The target is a DivIVA domain-containing protein from Nocardia.

Target sequence: MFVNRFTSAAQQSDGQPLSPRTVPLLEPAQLFQAISGRFTSALPLVGWARELGDLHAELLRFQFDRVPRRGFDCEQVRALIDRVVTEIDAWAARNIPRTKNARKHTHSLGEVISHIAKTYAEAWWTVLHSADVELRHQAWFHLGEAREGYSEMVNEIRARHLQLPLGTSGIPSGRIR

Starting binder, the first baseline: SSRTEDIVDVFEDFLDGLFEMLEKSESDSESYEKIKEIFKDFLRDFLYYLYEYDDDDFKDLIEEAEELLKALQ

Structure prediction before any mutation:
């Protein structure tokens, strides 16, 4: 009962979109579920979001546990994150409509989803491991802000008021940083 | 405010995750009790936030969170 009141609104209708112009972006609740591995779909964003969630959780565990694992390499994990971001951006360049005169977002879709996956992992870490109440509250606020920003971005893209920048797929790589 | 509503939505996602963890731990009583204590701490954090905000719009939500916390005792 109590859970149903909180959670039933998070699952938006999966109704049949009839328009070929439907923008294939996850709703905020679906993105969180994808990052945490609680959502499965043929949409490639779901798999990439889950990979980013796993990779950021690995980085966070390494930083806090300070327990060396044989063969663990933070730089390799960061390189894997960059690869997933690049794959997302290549996909977005082909699948997310861009409107020539619309305002351009300052970050690519891959960067946005990676940031949210990082913030999500940090918030979960504080819930599971931190005795510091203020740290937990700050993590909640940061994640709430990220959720709001993502929701606004999706709505503005669907309204054709905002477009995503080309990621590394449209610009020579290596020096964007 | 819309920021408060976004934080409540984040709480709902984490609540779902904690319920799933609790359900999956039912076969291991030590894990179950540990997750239950984390769940109660989470609810206390949420209630502390809502009490400090002191908004009548959250009265029903506060009561439901208090009932869940009591049921987990």
């Amino acid at each position: 009962m109590f859970v149903n009141r909180f959670t039933s609104a998070a699952q938006q209708s999966d109704g049949q979109p009839l328009s070929p112009r439907t923008v294939p972006l996850l709703e905020p609740a679906q993105l969180f579920q994808a990052i945490s591995g609680r959502f499965t779909s043929a949409l490639p964003l779901v798999g990439w979001a889950r990979e980013l969630g796993d990779l950021h959780a690995e980085l966070l565990r390494f930083q806090f546990d300070r327990v060396p694992r044989r063969g663990f390499d933070c730089e390799q994990v960061r390189a894997l994150i960059d690869r997933v971001v690049t794959e997302i951006d290549a996909w977005a360049a082909r699948n997310i409509p861009r409107t020539k005169n619309a305002r351009k977002h300052t970050h690519s879709l891959g960067e946005v989803i990676s940031h949210i996956a990082k913030t999500y992992a940090e918030a979960w870490w504080t819930v599971l491991h931190s005795a510091d109440v203020e740290l937990r509250h700050q993590a909640w606020f940061h994640l709430g802000e990220a959720r709001e920003g993502y929701s606004e971005m999706v709505n503005e893209i669907r309204a054709r008021h905002l477009q995503l920048p080309l990621g590394t797929s449209g610009i020579p790589s290596g020096r964007i940083r | 405010s819309s920021r408060t509503e976004d934080i409540v939505d984040v709480f709902e996602d984490f609540l779902d995750g904690l319920f799933e963890m609790l359900e999956k731990s039912e076969s291991d009583s030590e894990s179950y009790e540990k997750i239950k204590e984390i769940f109660k701490d989470f609810l206390r954090d949420f209630l502390y936030y809502l009490y400090e905000y002191d908004d009548d719009d959250f009265k029903d939500l506060i009561e439901e969170a208090e009932e869940l916390l009591k049921a987990l005792q």

The structures and effects described here are what a computer model expects, not measurements, and may not reflect real binding.

## Mutant 1: M21F

Met21 sits on the binder's first helix, where its side chain rests against the target's Leu128. The replacement puts a phenylalanine there.

When introduced into this binder, M21F is predicted to impair binding to the target severely, so the baseline stays as it is. The model no longer settles on a trustworthy placement, so no new contacts can be read. A plausible reason is that a rigid aromatic ring fits here less easily than methionine's flexible chain.

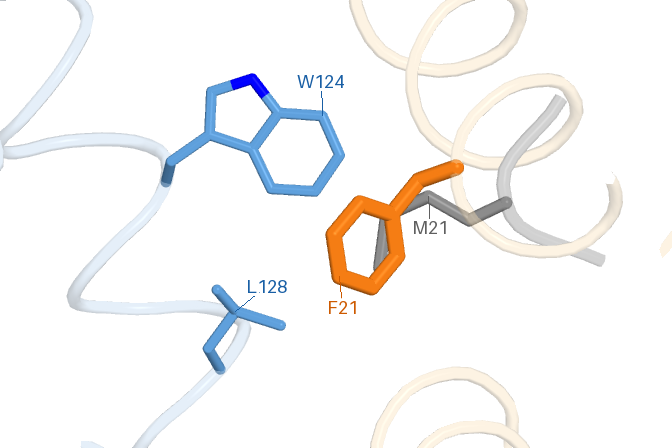
Close-up of M21F, with the old side chain in gray, the new one in orange, and the target's Trp124 and Leu128 in blue. The close-ups each come from a single predicted structure, whose polar contacts are dashed; the text counts only contacts that most of the models share.

## Mutant 2: F11Y

Phe11, also on helix 1, lies against the target's Trp140. The replacement, tyrosine, keeps the ring but adds a polar hydroxyl.

Re: F11Y on this binder, the mutant is expected to bind the target more loosely, and the baseline is kept. Tyr11 still meets Trp140, but the binder's Phe19 loses the target's Val3 and its Glu64 loses Arg5. The added polarity probably suits this aromatic contact less well than a plain ring.

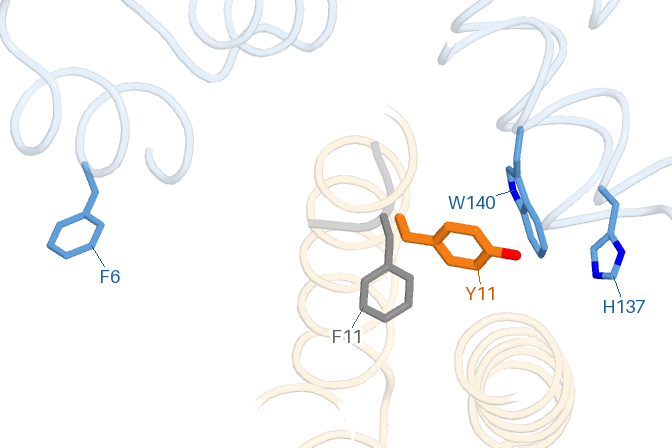
Close-up of F11Y, with the target's Phe6, His137 and Trp140.

## Mutant 3: V10Y

Val10 is a small nonpolar residue on helix 1, touching the target's Phe32 and Leu143. The replacement is the much larger tyrosine.

Per the model, V10Y probably impairs recognition of the target, and by a wide margin; the baseline does not change. No reliable pose emerges, so the new side chain's contacts are unknown. Tyrosine's extra bulk may be more than this spot can take.

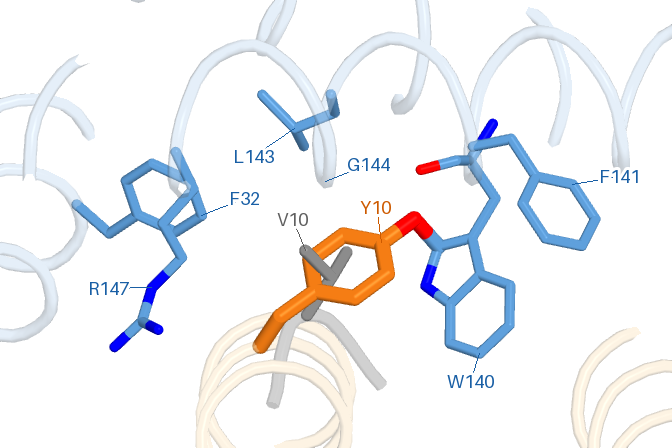
Close-up of V10Y, with the target's Phe32, Trp140, Phe141, Leu143, Gly144 and Arg147.

## Mutant 4: D6N

Asp6, near the start of helix 1, lies against the target's Gly144 and Glu148. Its negative charge is close to that of Glu148. The replacement, asparagine, is nearly the same size but neutral.

When introduced into this binder, D6N is predicted to improve binding to the target, and it is carried forward in the new baseline. Asn6 still touches Glu148 and now hydrogen-bonds to the target's Arg147. Elsewhere, the binder's Val10 and Phe14 both reach Trp140, while Ile7 loses Phe141 and Phe42 loses Val127. Relief from the repulsion between two negative charges likely helps.

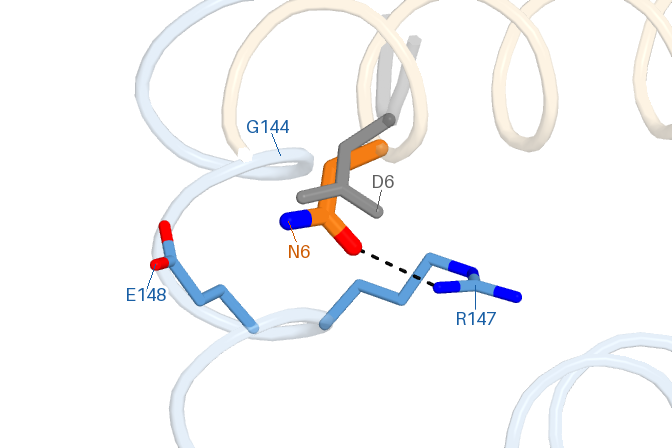
Close-up of D6N, with the target's Gly144, Arg147 and Glu148.

## Mutant 5: F14W and F42M

Two replacements arrive together. Phe14, on helix 1, is surrounded by the target's Tyr120, Ala123, Trp124, Val127, Trp140 and Leu143; it becomes tryptophan. Phe42, on helix 2, touches Trp140; it becomes methionine.

Re: F14W with F42M on this binder, the mutant is expected to bind the target much more loosely, so neither replacement is kept. Trp14 holds most of the old contacts but loses Tyr120, while Met42 touches both Val127 and Trp140. Tryptophan may be too large for its site, but the pair cannot be untangled.

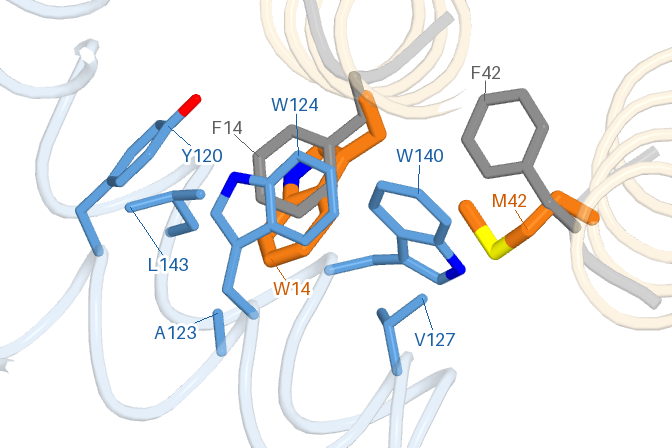
Close-up of F14W and F42M, with the target's Tyr120, Ala123, Trp124, Val127, Trp140 and Leu143.

## Mutant 6: F14Y

Here Phe14 is replaced alone, by tyrosine. The old side chain has the same six target neighbors as before, most of them nonpolar or aromatic.

Per the model, F14Y probably impairs recognition of the target, again by a wide margin, and the baseline stands. The prediction gives no dependable pose to inspect. Since the change amounts to one hydroxyl, the likely problem is a polar group placed among mostly nonpolar neighbors.

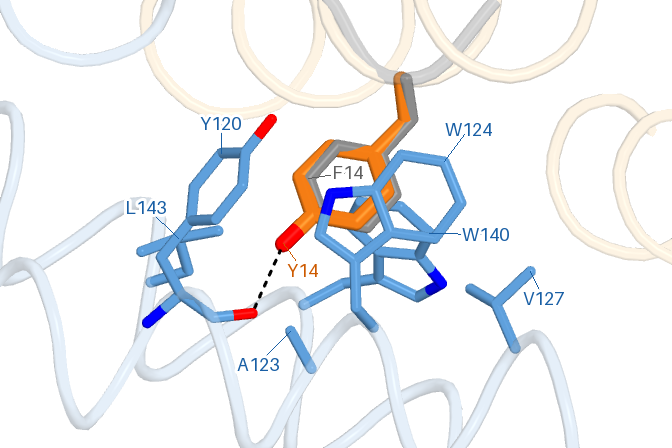
Close-up of F14Y, with the target's Tyr120, Ala123, Trp124, Val127, Trp140 and Leu143.

## Mutant 7: N6K

Asn6, now part of the baseline, hydrogen-bonds to the target's Arg147 and touches Glu148. The replacement, lysine, is longer and positively charged.

When introduced into this binder, N6K is predicted to impair binding to the target badly, so Asn6 remains. With no clear pose, the contacts cannot show why. Lysine could in principle attract Glu148, but it also brings a positive charge close to Arg147, which may count against it.

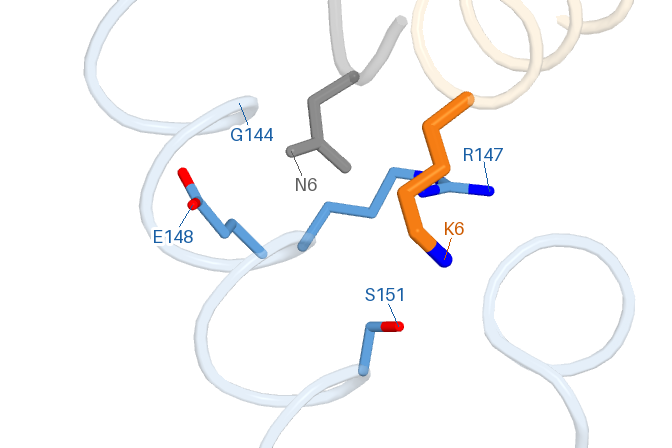
Close-up of N6K, the mutant laid onto the earlier design's pose, with the target's Gly144, Arg147, Glu148 and Ser151.

## Mutant 8: F11T

Phe11 comes up again, still lying against the target's Trp140. This replacement is threonine, which is smaller, has no ring and is partly polar.

Re: F11T on this binder, the mutant is expected to bind the target more loosely, and Phe11 stays in the baseline. Thr11 has no lasting contact with the target, and the binder's Phe14 also loses Trp140. A few contacts appear elsewhere, such as Phe42 with Val127. The short side chain probably cannot replace the ring's contact with Trp140.

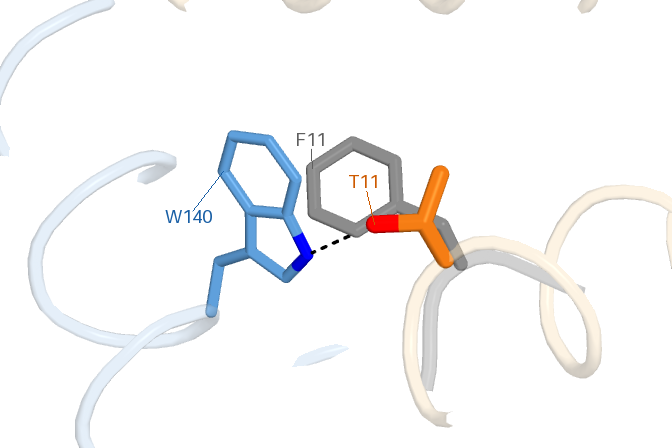
Close-up of F11T, with the target's Trp140.

## Mutant 9: F19M

Phe19, further along helix 1, touches Phe2 and Val3 near the start of the target chain. The replacement is methionine, nonpolar but without a ring.

Per the model, F19M probably leaves recognition of the target about as it was, and the baseline is unchanged. Met19 makes no lasting contact, and Asp45 loses its hydrogen bond to the target's His137. The contacts with Phe2 and Val3 therefore seem to contribute little.

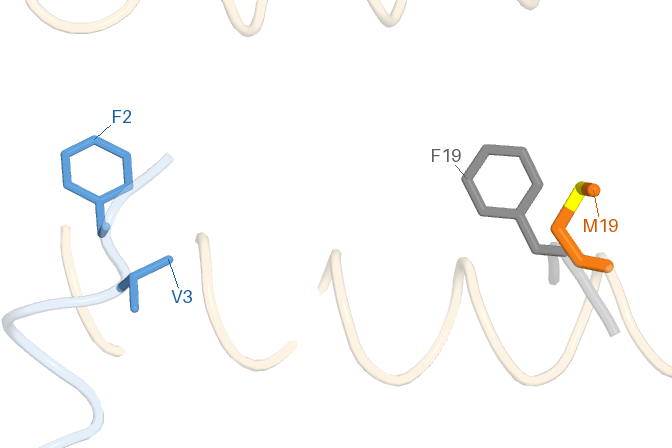
Close-up of F19M, with the target's Phe2 and Val3.

## Mutant 10: L15I and L61E

Two leucines change together. Leu15, on helix 1, touches the target's Phe6 and becomes isoleucine. Leu61, on helix 3, touches Arg5 and Phe6 and becomes glutamate.

When introduced into this binder, L15I with L61E is predicted to improve binding to the target, and both join the baseline. Neither new side chain keeps a lasting target contact. Instead, the binder's Arg3 forms salt bridges with Glu145 and Glu148, and Ile7 regains Phe141. Those opposite-charge pairs may help, but the credit cannot be divided between the two replacements.

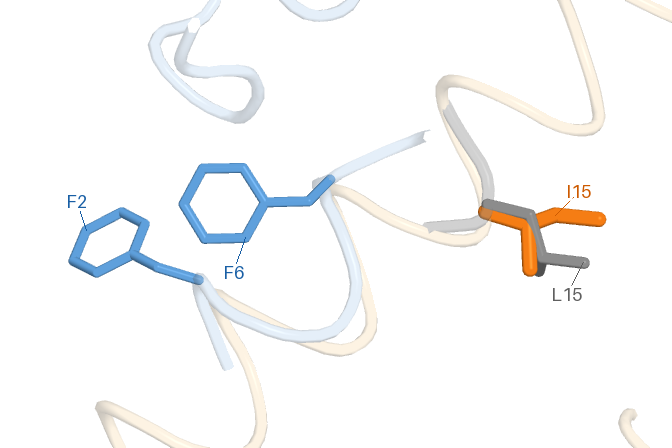
Close-up of L15I, with the target's Phe2 and Phe6.

## Mutant 11: L18Y

Leu18, on helix 1, rests against the target's Trp124. The replacement is tyrosine, larger and more polar.

Re: L18Y on this binder, the mutant is expected to bind the target more loosely, so Leu18 stays. Tyr18 touches Trp124 and adds Leu128, yet the binder's Ile38 and Phe42 both lose Val127, and Arg3 loses its salt bridge with Glu148. The larger side chain may gain its own contact at its neighbors' expense.

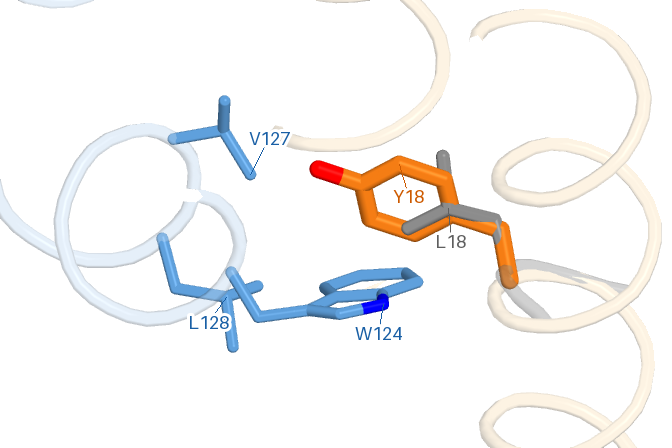
Close-up of L18Y, with the target's Trp124, Val127 and Leu128.

## Mutant 12: G17S

Gly17, on helix 1, has no side chain and only grazes the target's Arg38 and Trp124. The replacement, serine, adds a small polar group.

Per the model, G17S probably impairs recognition of the target, and strongly; the baseline keeps its glycine. Ser17 hydrogen-bonds to Arg38 and touches Trp124, while the backbone of the binder's Asp13 loses its hydrogen bond to Arg38 and Met21 loses Leu128. These modest shifts do not clearly explain so large a drop.

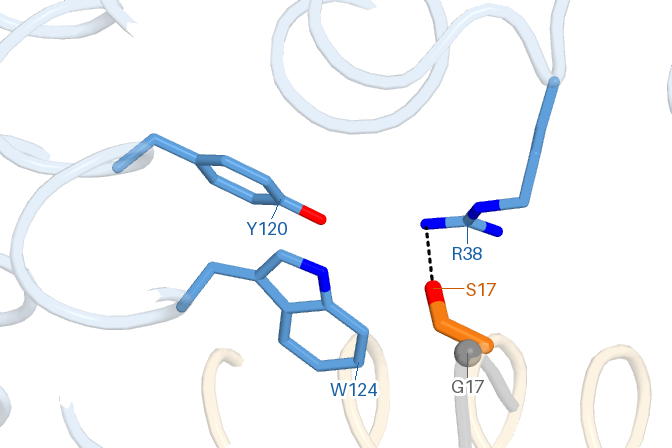
Close-up of G17S, with the target's Arg38, Tyr120 and Trp124.

## Mutant 13: S2N and F42K

Ser2, at the start of helix 1, hydrogen-bonds to the target's Glu148 and becomes asparagine. Phe42, on helix 2, touches Val127 and Trp140 and becomes lysine.

When introduced into this binder, S2N with F42K is predicted to impair binding to the target severely, and neither is kept. Asn2 has no lasting contact. Lys42 still touches Val127 but loses Trp140 and sits near Arg136, another positive charge. That repulsion is a likely contributor, though the two replacements are not tested apart.

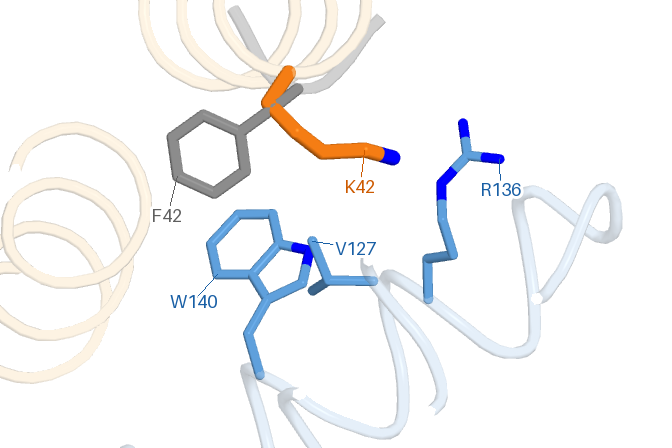
Close-up of F42K, with the target's Val127, Arg136 and Trp140.

## Mutant 14: G17R

Gly17 changes again, from the same grazing contacts with the target's Arg38 and Trp124. This replacement is arginine, long and positively charged.

Re: G17R on this binder, the mutant is expected to bind the target more tightly, and Arg17 enters the baseline. It touches Ser36, Arg38 and Trp124, and the binder's Leu18 gains Val127. The backbone hydrogen bond from Asp13 to Arg38 is lost here too. The long side chain's wider contact probably outweighs its like charge near Arg38.

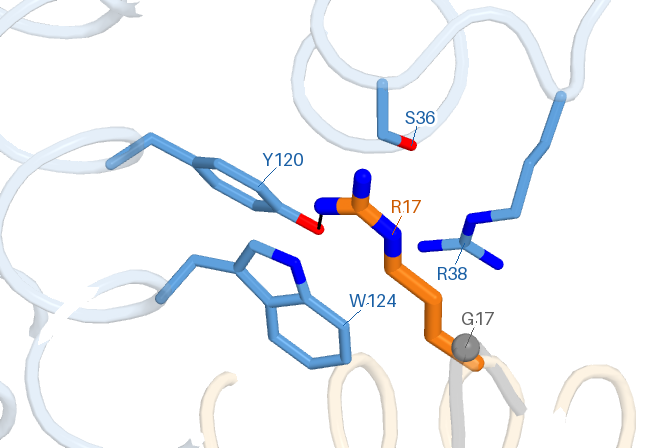
Close-up of G17R, with the target's Ser36, Arg38, Tyr120 and Trp124.

## Mutant 15: S2A and E64T

Ser2, hydrogen-bonded to the target's Glu148, becomes alanine. Glu64, on helix 3, has no lasting target contact in this baseline and becomes threonine.

Per the model, S2A with E64T probably leaves recognition of the target much as it was, and the baseline is unchanged. Ala2 only brushes Glu148, and Thr64 touches nothing steadily. The hydrogen bond from Ser2 may therefore matter little, unless the two replacements offset each other.

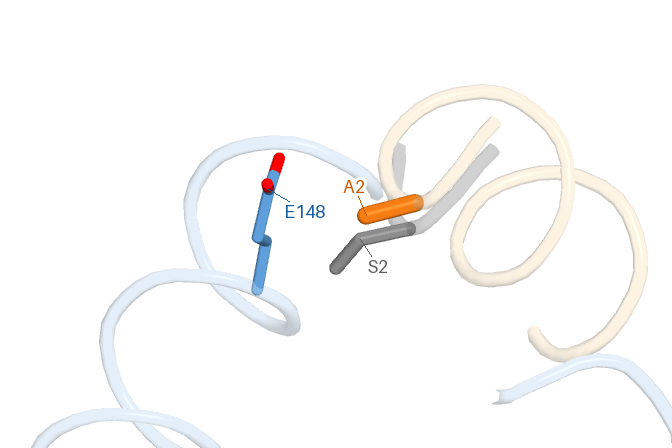
Close-up of S2A, with the target's Glu148.

## Mutant 16: E20I

Glu20, on helix 1, has only a marginal contact with the target's Arg38. The replacement, isoleucine, is nonpolar and uncharged.

When introduced into this binder, E20I is predicted to have almost no effect on binding to the target, so Glu20 stays. Ile20 makes a firmer contact with Arg38. That gain may be balanced by the loss of a negative charge near a positive one.

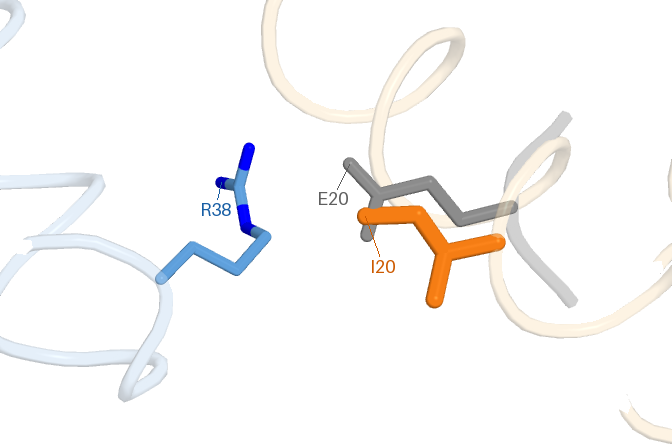
Close-up of E20I, with the target's Arg38.

## Mutant 17: M21R and D41N

Met21, now touching the target's Trp124 and Leu128, becomes arginine. Asp41, on helix 2 and without a lasting target contact, becomes asparagine.

Re: M21R with D41N on this binder, the mutant is expected to bind the target about as well as the baseline, which is kept. Arg21 touches the same two residues, and Asn41 remains out of contact. Arginine's long, flexible chain can probably stand in for methionine's here.

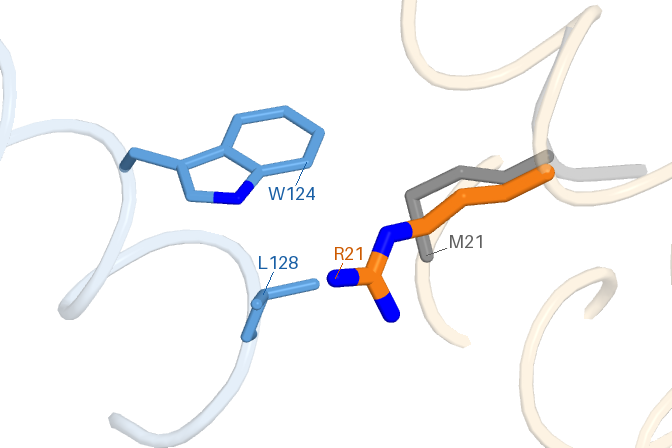
Close-up of M21R, with the target's Trp124 and Leu128.

## Mutant 18: F19Q and E26R

Phe19 becomes glutamine and Glu26 becomes arginine. Both are on helix 1, and neither has a lasting target contact in this baseline.

Per the model, F19Q with E26R probably leaves recognition of the target nearly unchanged, and neither is adopted. The new side chains also stay clear of the target. Small shifts occur elsewhere: Phe42 and Asp45 gain Trp140, while Ile7 and Tyr49 lose it. With no direct contact at stake, a small effect is unsurprising.

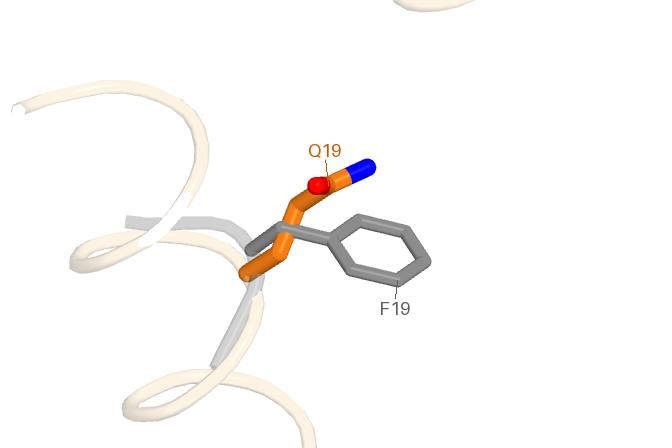
Close-up of F19Q, with no target residue close enough to be drawn.

## The final design

The best design is the baseline that emerged from mutant 14. It carries D6N, L15I, L61E and G17R, and is predicted to bind far better than the starting binder.

Final binder: SSRTENIVDVFEDFIDRLFEMLEKSESDSESYEKIKEIFKDFLRDFLYYLYEYDDDDFKDEIEEAEELLKALQ

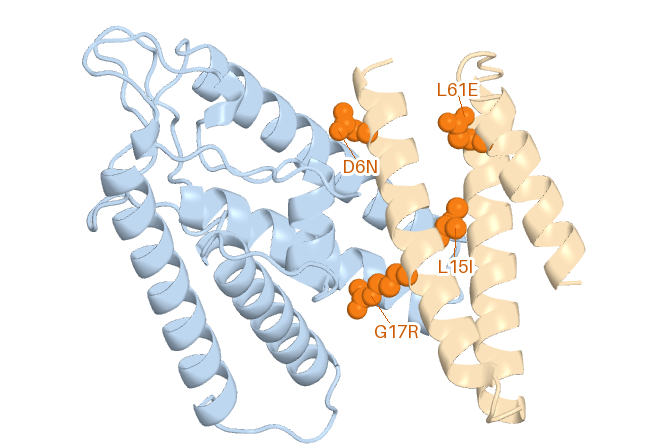
The whole final complex, with the target in pale blue, the binder in pale orange, and the side chains that differ from the start as orange spheres.

## What this target wants from a binder

The predictions favor a binder whose first helix carries most of the interface, with the second helix in support. At its center, Phe14 sits among Tyr120, Ala123, Trp124, Val127 and Leu143 of the target. Phenylalanine looks best there: tyrosine does much worse, and so does tryptophan, though only alongside F42M. Position 11 also favors phenylalanine, against Trp140, over tyrosine or threonine. Leucine at 18 and valine at 10 are preferred to the larger tyrosine. Position 21 accepts methionine and apparently arginine, but not phenylalanine.

Charge matters at the edges. Near Arg147 and Glu148, position 6 favors neutral asparagine over aspartate or lysine. The binder's Asp9, Asp13 and Asp45 form salt bridges with the target's Arg147, Arg38 and Arg136; they are worth keeping, although no mutant tests them. At position 17, long arginine is favored and serine is not, so contact with Arg38 alone is a poor guide.

Positions 19 and 20 look tolerant, as does position 2 when changed to alanine. What to avoid is polarity or excess bulk among the nonpolar contacts, and probably a positive charge at position 42 near Arg136, though that was seen only in a paired change.